Client: My target is a DUF533 domain-containing protein from Clostridium, possibly just one domain of it: MQINEILKTETAKRNFLMGLVFLAKVDGVVDETERTFFLNAASSLQLSSESVNEINSCWNKEVMPEINFDNKEEKLFFILQAVQLCSVDGGYTEKERLFIHELAKKLGLKSDSVEKIEAWVERGIQWQAEGNQLLKMEA

My starting nanobody, numbered sequentially along the chain, is: QVQLQESGGGLVQPGGSLRLSCAASGDIFNALYLGWYRQSPGKQRELVATIFGRFLTFHVYSVKGRFTISRENAKNAWYLQMNSLKPEDTGVYYCHARLGRGRSSWGQGTQVTVSS

Predicted starting complex, target first:
């Protein structure tokens, strides 16, 4: 799935990357490779220098600016990626869950929709773990 | 600690193609991002291409249209297809994985030489 098929406007793409920067800051130690990743992601989306500067400024901010998207699909896409980001290392904590649910509420999404996304991400993790166990079974 | 091993480097003429592979010793399915970096002689290591998460891929601008990053979850691996190679692409190519908070791994590198 390509990001341009879901996020149509520069504002939506900028807001998406800004949200992920803040989630990356919450999720772990930030290093130069993460900063470089987001700058290259913005460049690959052909964002303006103003948008790139705004995304880059998020590394030094404590509070996430208000972000929004143009439609429900974009909002759900963002929350899907946010849950996946926070689920790295099997560490989807209650703090992260509450943060994501608050973001979704601000975007006007129902908590039931967020719960379905969370369940789907968890099933994917379990699916991969089961596949790995099949490779270790006695034959 | 996940171990990464690159393969597929070598000597190639300008305009040629190479496919780099990164094989991981551990599960990378839920990695935050997977990437390829390169280091040219006398220069700092730079990002070439990256995949964010399981579903989102980004193509780095500096090699856009010539290089393509991809992943194969079943083989616990990811790839860099390099087409239309130029002498400027010469360098040591490293794979990198960001696996979680404060956890990342680097491969040992594979030499790519584009000889005019």
């Amino acid at each position: 799935m390509q990001i341009n098929e879901i996020l149509k406007t520069e504002t939506a793409k900028r807001n998406f990357l800004m949200g992920l920067v803040f989630l990356a800051k919450v999720d772990g130690v930030v290093d130069e490779t993460e900063r470089t990743f987001f700058l290259n992601a913005a460049s690959s989306l052909q964002l303006s220098s103003e948008s790139v500067n705004e995304i880059n400024s998020c590394w030094n901010k404590e509070v996430m600016p208000e972000i929004n998207f143009d439609n429900k699909e974009e909002k759900l896409f963002f929350i899907l990626q946010a849950v996946q980001l926070c689920s790295v290392d099997g560490g989807y904590t209650e703090k992260e869950r509450l943060f994501i649910h608050e973001l979704a509420k601000k975007l006007g999404l129902k908590s039931d929709s967020v719960e379905k996304i969370e369940a789907w991400v968890e099933r994917g993790i379990q699916w991969q773990a089961e596949g790995n166990q099949l490779l270790k079974m006695e034959a | 600690q996940v171990q990464l091993q690159e393969s597929g480097g070598g000597l190639v003429q300008p305009g040629g193609s190479l496919r780099l592979s990164c094989a991981a010793s551990g599960d990378i399915f839920n990695a935050l991002y997977l990437g390829w970096y390169r280091q040219s002689p006398g220069k700092q290591r730079e990002l070439v291409a990256t995949i964010f998460g399981r579903f989102l891929t980004f193509h780095v601008y500096s090699v856009k249209g010539r290089f393509t990053i991809s992943r194969e979850n079943a083989k616990n691996a990811w790839y860099l297809q390099m087409n239309s190679l130029k002498p400027e692409d010469t360098g040591v190519y490293y794979c990198h994985a960001r696996l979680g908070r404060g956890r990342s791994s680097w491969g040992q590198g594979t030499q790519v030489t584009v000889s005019s």

How does it sit?

Consultant: All structures and binding changes here are computational predictions, not observations. The binder's CDR2 covers a largely hydrophobic patch including target I3, F37, L85 and W120. CDR1 reaches target E34, V88 and Q128, while CDR3 arginines pair with acidic residues such as target D31 and D89.

Client: How would you characterise the impact of R98Y, in CDR3, on the bound state?

Consultant: Predicted stability is about the same. Salt bridges to target D31 and E34 give way to a hydrogen bond with D31 and packing against T33 and E34, apparently an even trade. The starting design remains the current lead.

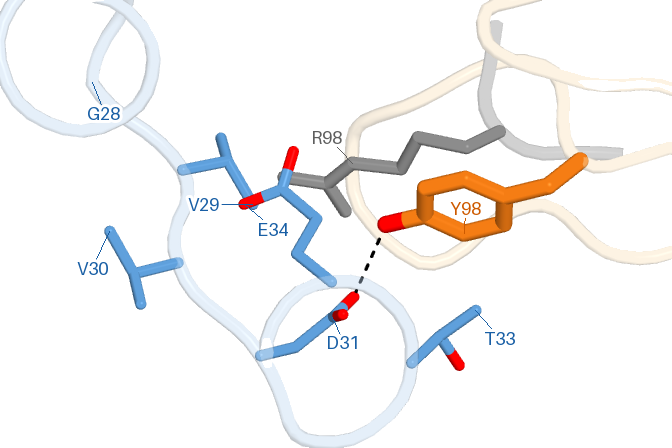
R98Y near target D31, T33 and E34, with the old side chain gray, the new one orange and target residues blue. In every panel, a dashed line is a polar contact in that particular model; only those that persist from model to model count as bonds in the text.

Client: Would the binder bind better or worse after Y33R+R54W?

Consultant: Better, by prediction, so this becomes the current lead. In CDR1, R33 replaces tyrosine's hydrogen bonds with a salt bridge to target E34 and still contacts F37. In CDR2, R54 only grazes the target, whereas W54 lies against Q84, W120, V121, G124 and I125. A broad ring plausibly suits that mostly nonpolar surface, though this round cannot separate the mutations.

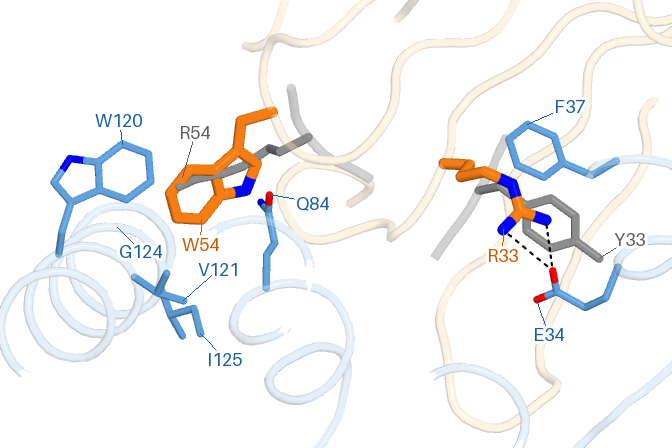
Y33R and R54W with target E34, F37, Q84, W120 and I125.

Client: Would you expect F55A+L56R+R103V to destabilise the complex?

Consultant: Yes, severely, and no reliable pose emerges, so the current lead stays. There, CDR2's F55 rests on target M1 and W120, and L56 on I3, while CDR3's R103 has no lasting contact. Removing a ring and putting charge in a hydrophobic spot may be responsible.

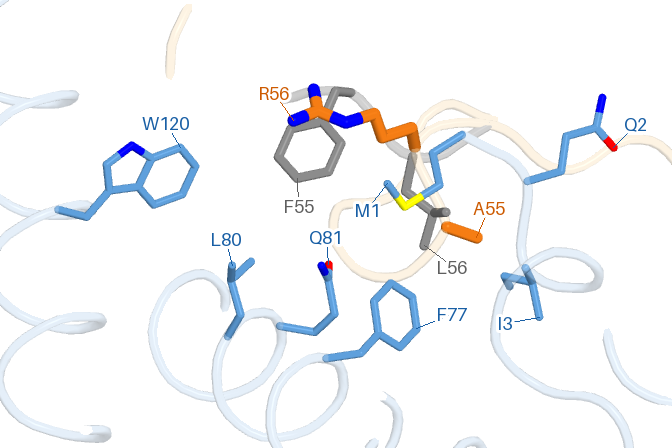
F55A and L56R laid onto the earlier design's pose, near target M1, I3 and W120.

Client: Comment on whether T50Y+W54R+F58M, all in CDR2, favours or disfavours binding.

Consultant: It is predicted to disfavour binding and is dropped. Y50 contacts target F37 as threonine does, and M58 keeps I3 but exchanges A41 for S44. R54 merely brushes the surface tryptophan covers, a plausible cost, though the other mutations may contribute.

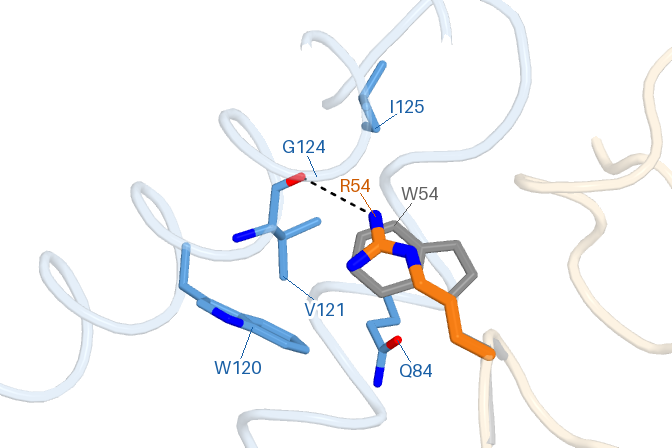
W54R beside target Q84, W120, V121 and I125.

Client: I need a binder at least as good as the current lead. Does G100S clear that bar?

Consultant: It roughly matches it in the predictions, without replacing it. Glycine and serine alike only skim target D89 from this CDR3 position. Binder F55 loses its contact with target W120, at no evident cost.

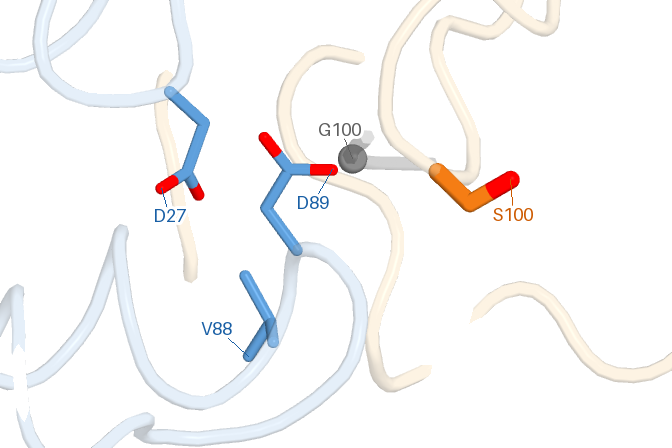
G100S near target V88 and D89.

Client: What does F55T+L56R do to the bound state?

Consultant: It is predicted to be greatly destabilised, with no dependable pose, so neither mutation is kept. This again replaces the hydrophobic side chains facing target M1, W120 and I3. Binder R103 is intact this time, so changing the CDR2 pair is enough to cause the predicted collapse.

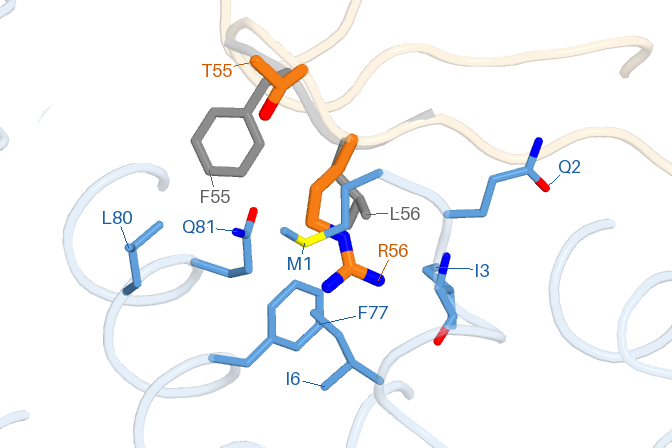
F55T and L56R laid onto the earlier design's pose, near target M1, I3 and F77.

Client: Better or worse binding after G102A, in CDR3?

Consultant: Neither, it is predicted to be similar, and the current lead stands. Glycine's faint contact with target V29 and D31 disappears. Backbone hydrogen bonds form elsewhere, from binder T57 to target I3 and binder Y61 to target S44, without a clear benefit.

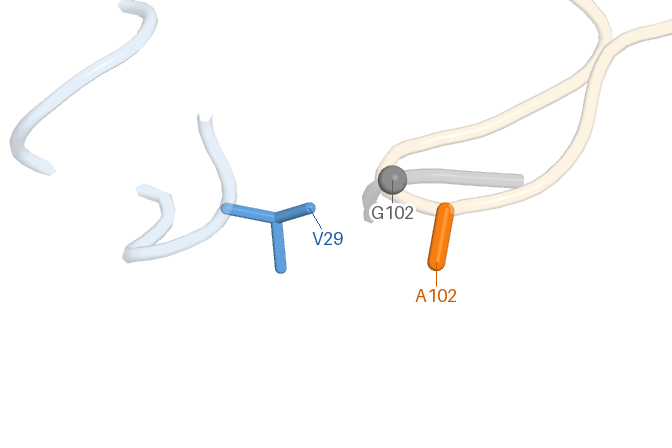
G102A near target V29.

Client: Would you expect F29Y+W54A to destabilise the complex?

Consultant: Yes, the model suggests so, and it is set aside. CDR1's Y29 keeps target Q128 and adds I125, but A54 has no stable contact with the surface around target W120 and V121. Losing the large ring is the likelier cause, consistent with the round containing W54R.

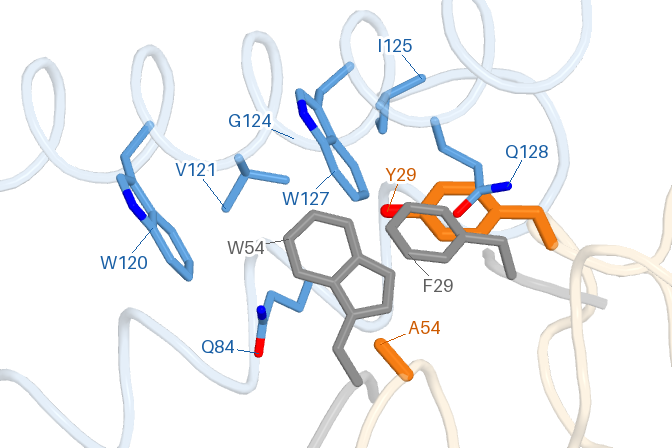
F29Y and W54A with target W120, V121, I125 and Q128.

Client: Does F52I, in CDR2, favour or disfavour binding?

Consultant: It favours predicted binding and gives the new current lead. Phenylalanine contacts target L20, whereas isoleucine settles against F37 and L85. Backbone hydrogen bonds also appear between binder W54 and target Q84, and binder T57 and target I3. The smaller, branched side chain may let the loop seat more closely.

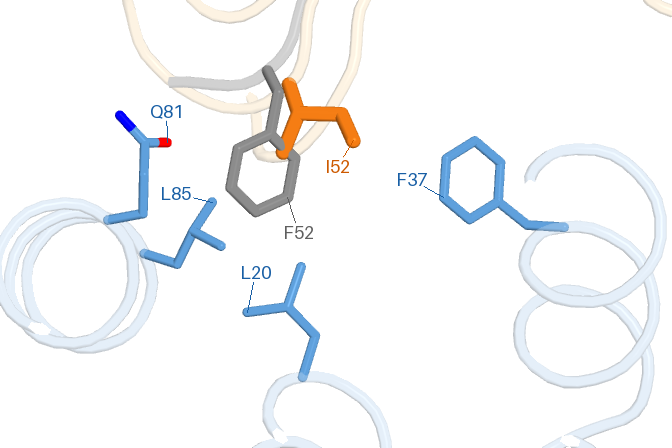
F52I among target L20, F37 and L85.

Client: Is R33Y+H59S+R98Y at least as good as the current lead?

Consultant: Yes, it is predicted to surpass it, and all three mutations carry forward. Y33 trades the salt bridge to target E34 for a hydrogen bond and packs against E34, F37 and F38. Y98 likewise gives up salt bridges, hydrogen bonding to target D31 and lying along D31, T33 and E34. CDR2's S59, like histidine, hardly reaches the target. Binder I52 and G102 gain backbone hydrogen bonds to target Q81 and D31, respectively. Tyrosines may suit this area by combining polar bonds with packing, but R98Y alone looks neutral earlier, so credit goes to the combination.

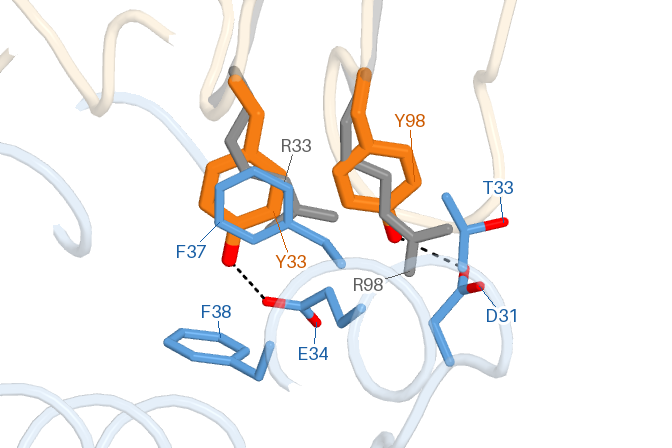
R33Y and R98Y with target D31, T33, E34, F37 and F38.

Client: How would you characterise the impact of F55K+G100R?

Consultant: The modelled bound state is strongly destabilised, so the pair is discarded. In the current lead, F55 nestles against target F77, L80 and W120 and shares a backbone hydrogen bond with M1. Lysine loses these, probably fitting poorly among nonpolar groups. R100, like glycine, only grazes target D89.

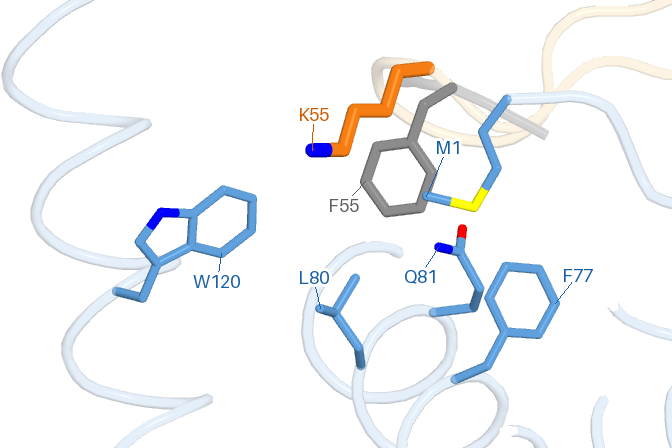
F55K near target M1, F77, L80 and W120.

Client: Would it bind better or worse after F55Y+Y98N+L99F?

Consultant: Worse, the predictions say, leaving the current lead in place. Y55 hydrogen bonds to target Q81 and retains M1 and L80, but loses F77 and W120. The shorter N98 scarcely reaches target D31, T33 and E34, and CDR3's position 99 stays marginal. Lost packing at either 55 or 98 could explain it.

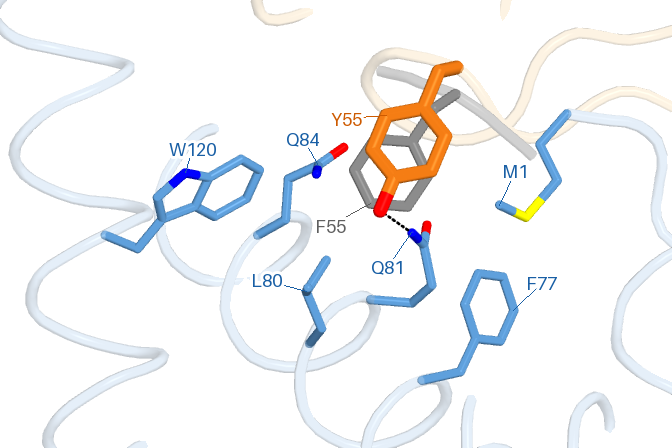
F55Y among target M1, F77, L80, Q81 and W120.

Client: Would you expect L32K, in CDR1, to destabilise the complex?

Consultant: No, the complex is predicted to be stabilised, making this the current lead. Leucine leans on target D89 without answering its charge. Lysine forms salt bridges with D89 and E34 while its carbon chain contacts L85, apparently suiting both sides of this mixed site.

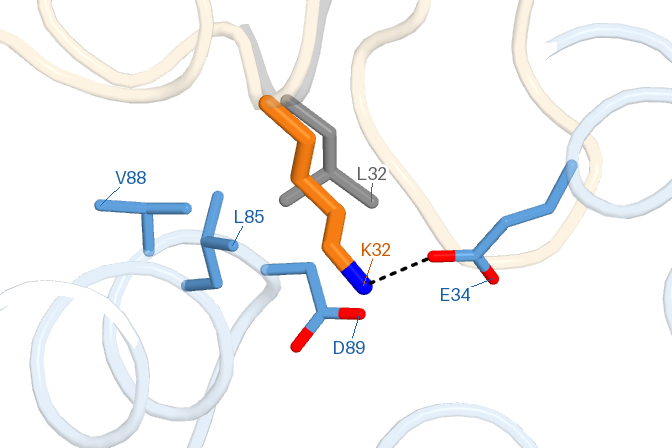
L32K with target E34, L85 and D89.

Client: Comment on how T50S affects binding.

Consultant: It disfavours predicted binding, so threonine stays. Both residues contact target F37, and binder F58 now reaches it too, so the contacts offer no clear explanation. Threonine's extra methyl may simply fill the space better.

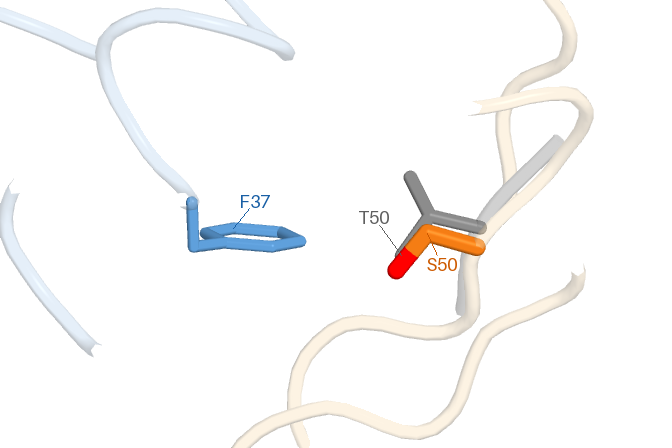
T50S beside target F37.

Client: Does F55S at least match the current lead?

Consultant: No, it is predicted to fall short and is not kept. Serine preserves the backbone hydrogen bond to target M1 but loses L80 and W120. Binder W54 also lets go of target W120 and its hydrogen bond to Q84. As a lone mutation, this suggests the ring itself matters, perhaps also by steadying its neighbour.

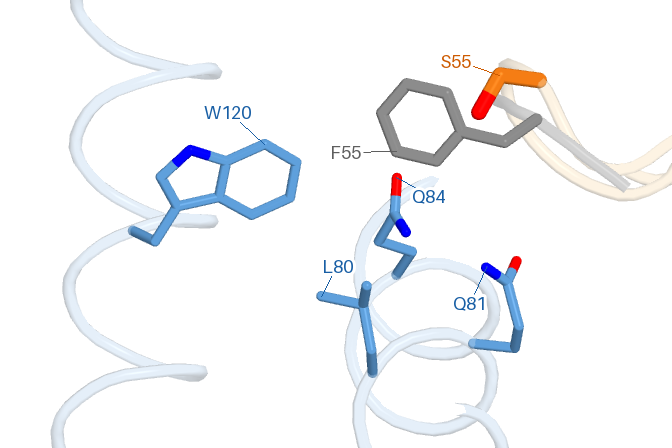
F55S near target L80, Q84 and W120.

Client: What is the impact of R103G on the bound state?

Consultant: Essentially none is predicted, and the current lead is retained. The arginine only brushes target D89, and glycine makes no persistent contact. Binder G102 loses its backbone hydrogen bond to target D31 without apparent penalty.

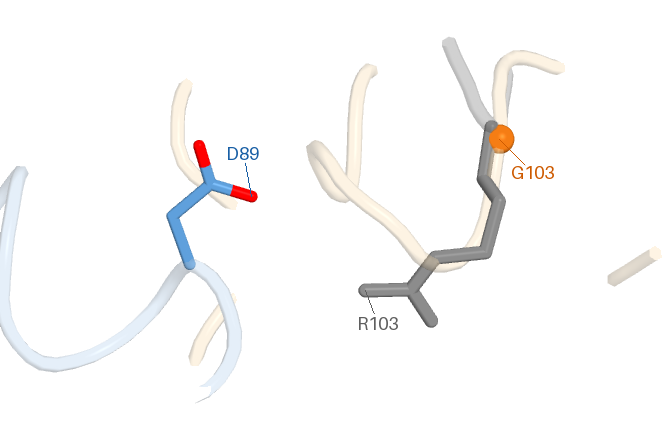
R103G near target D89.

Client: Which design is best overall?

Consultant: The one carrying L32K+F52I+R54W+H59S+R98Y, with Y33 restored. It has a confidently modelled interface and is predicted to bind far better than the start: QVQLQESGGGLVQPGGSLRLSCAASGDIFNAKYLGWYRQSPGKQRELVATIIGWFLTFSVYSVKGRFTISRENAKNAWYLQMNSLKPEDTGVYYCHAYLGRGRSSWGQGTQVTVSS

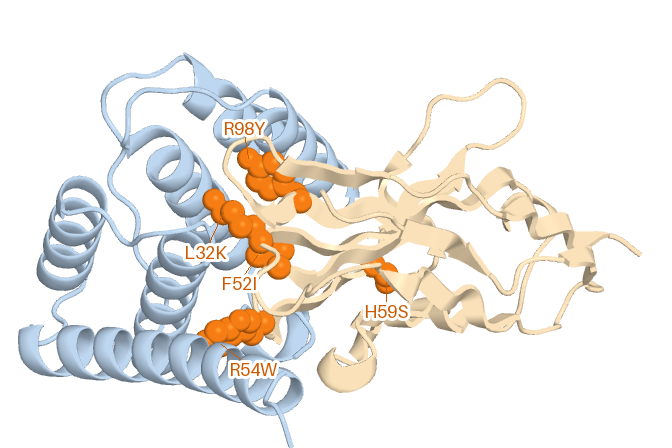
The final complex, with the target pale blue, the binder pale orange and side chains that differ from the start as orange spheres.

Client: So what does this target want from a binder?

Consultant: The predictions favour a hydrophobic CDR2: tryptophan at 54 across target Q84 and W120 through I125, phenylalanine at 55 against L80 and W120, and leucine at 56 against I3, F16 and F77. By target F37, they prefer isoleucine to phenylalanine at 52 and threonine to serine at 50. Binder F58 extends the packing to target A41 and L45, and the loop's backbone bonds to M1 and I3.

At the acidic edge, they favour lysine at 32 between target E34 and D89, with tyrosines at 33 and 98 supplying hydrogen bonds and packing. Binder positions 100, 102 and 103 tolerate the small residues tried, without gain.

They argue against small or charged residues at 54, small or polar ones at 55, and arginine at 56, although the evidence for 54 and 56 comes only from combined mutations. Positive charge looks most useful where it reaches an acidic partner without giving up packing.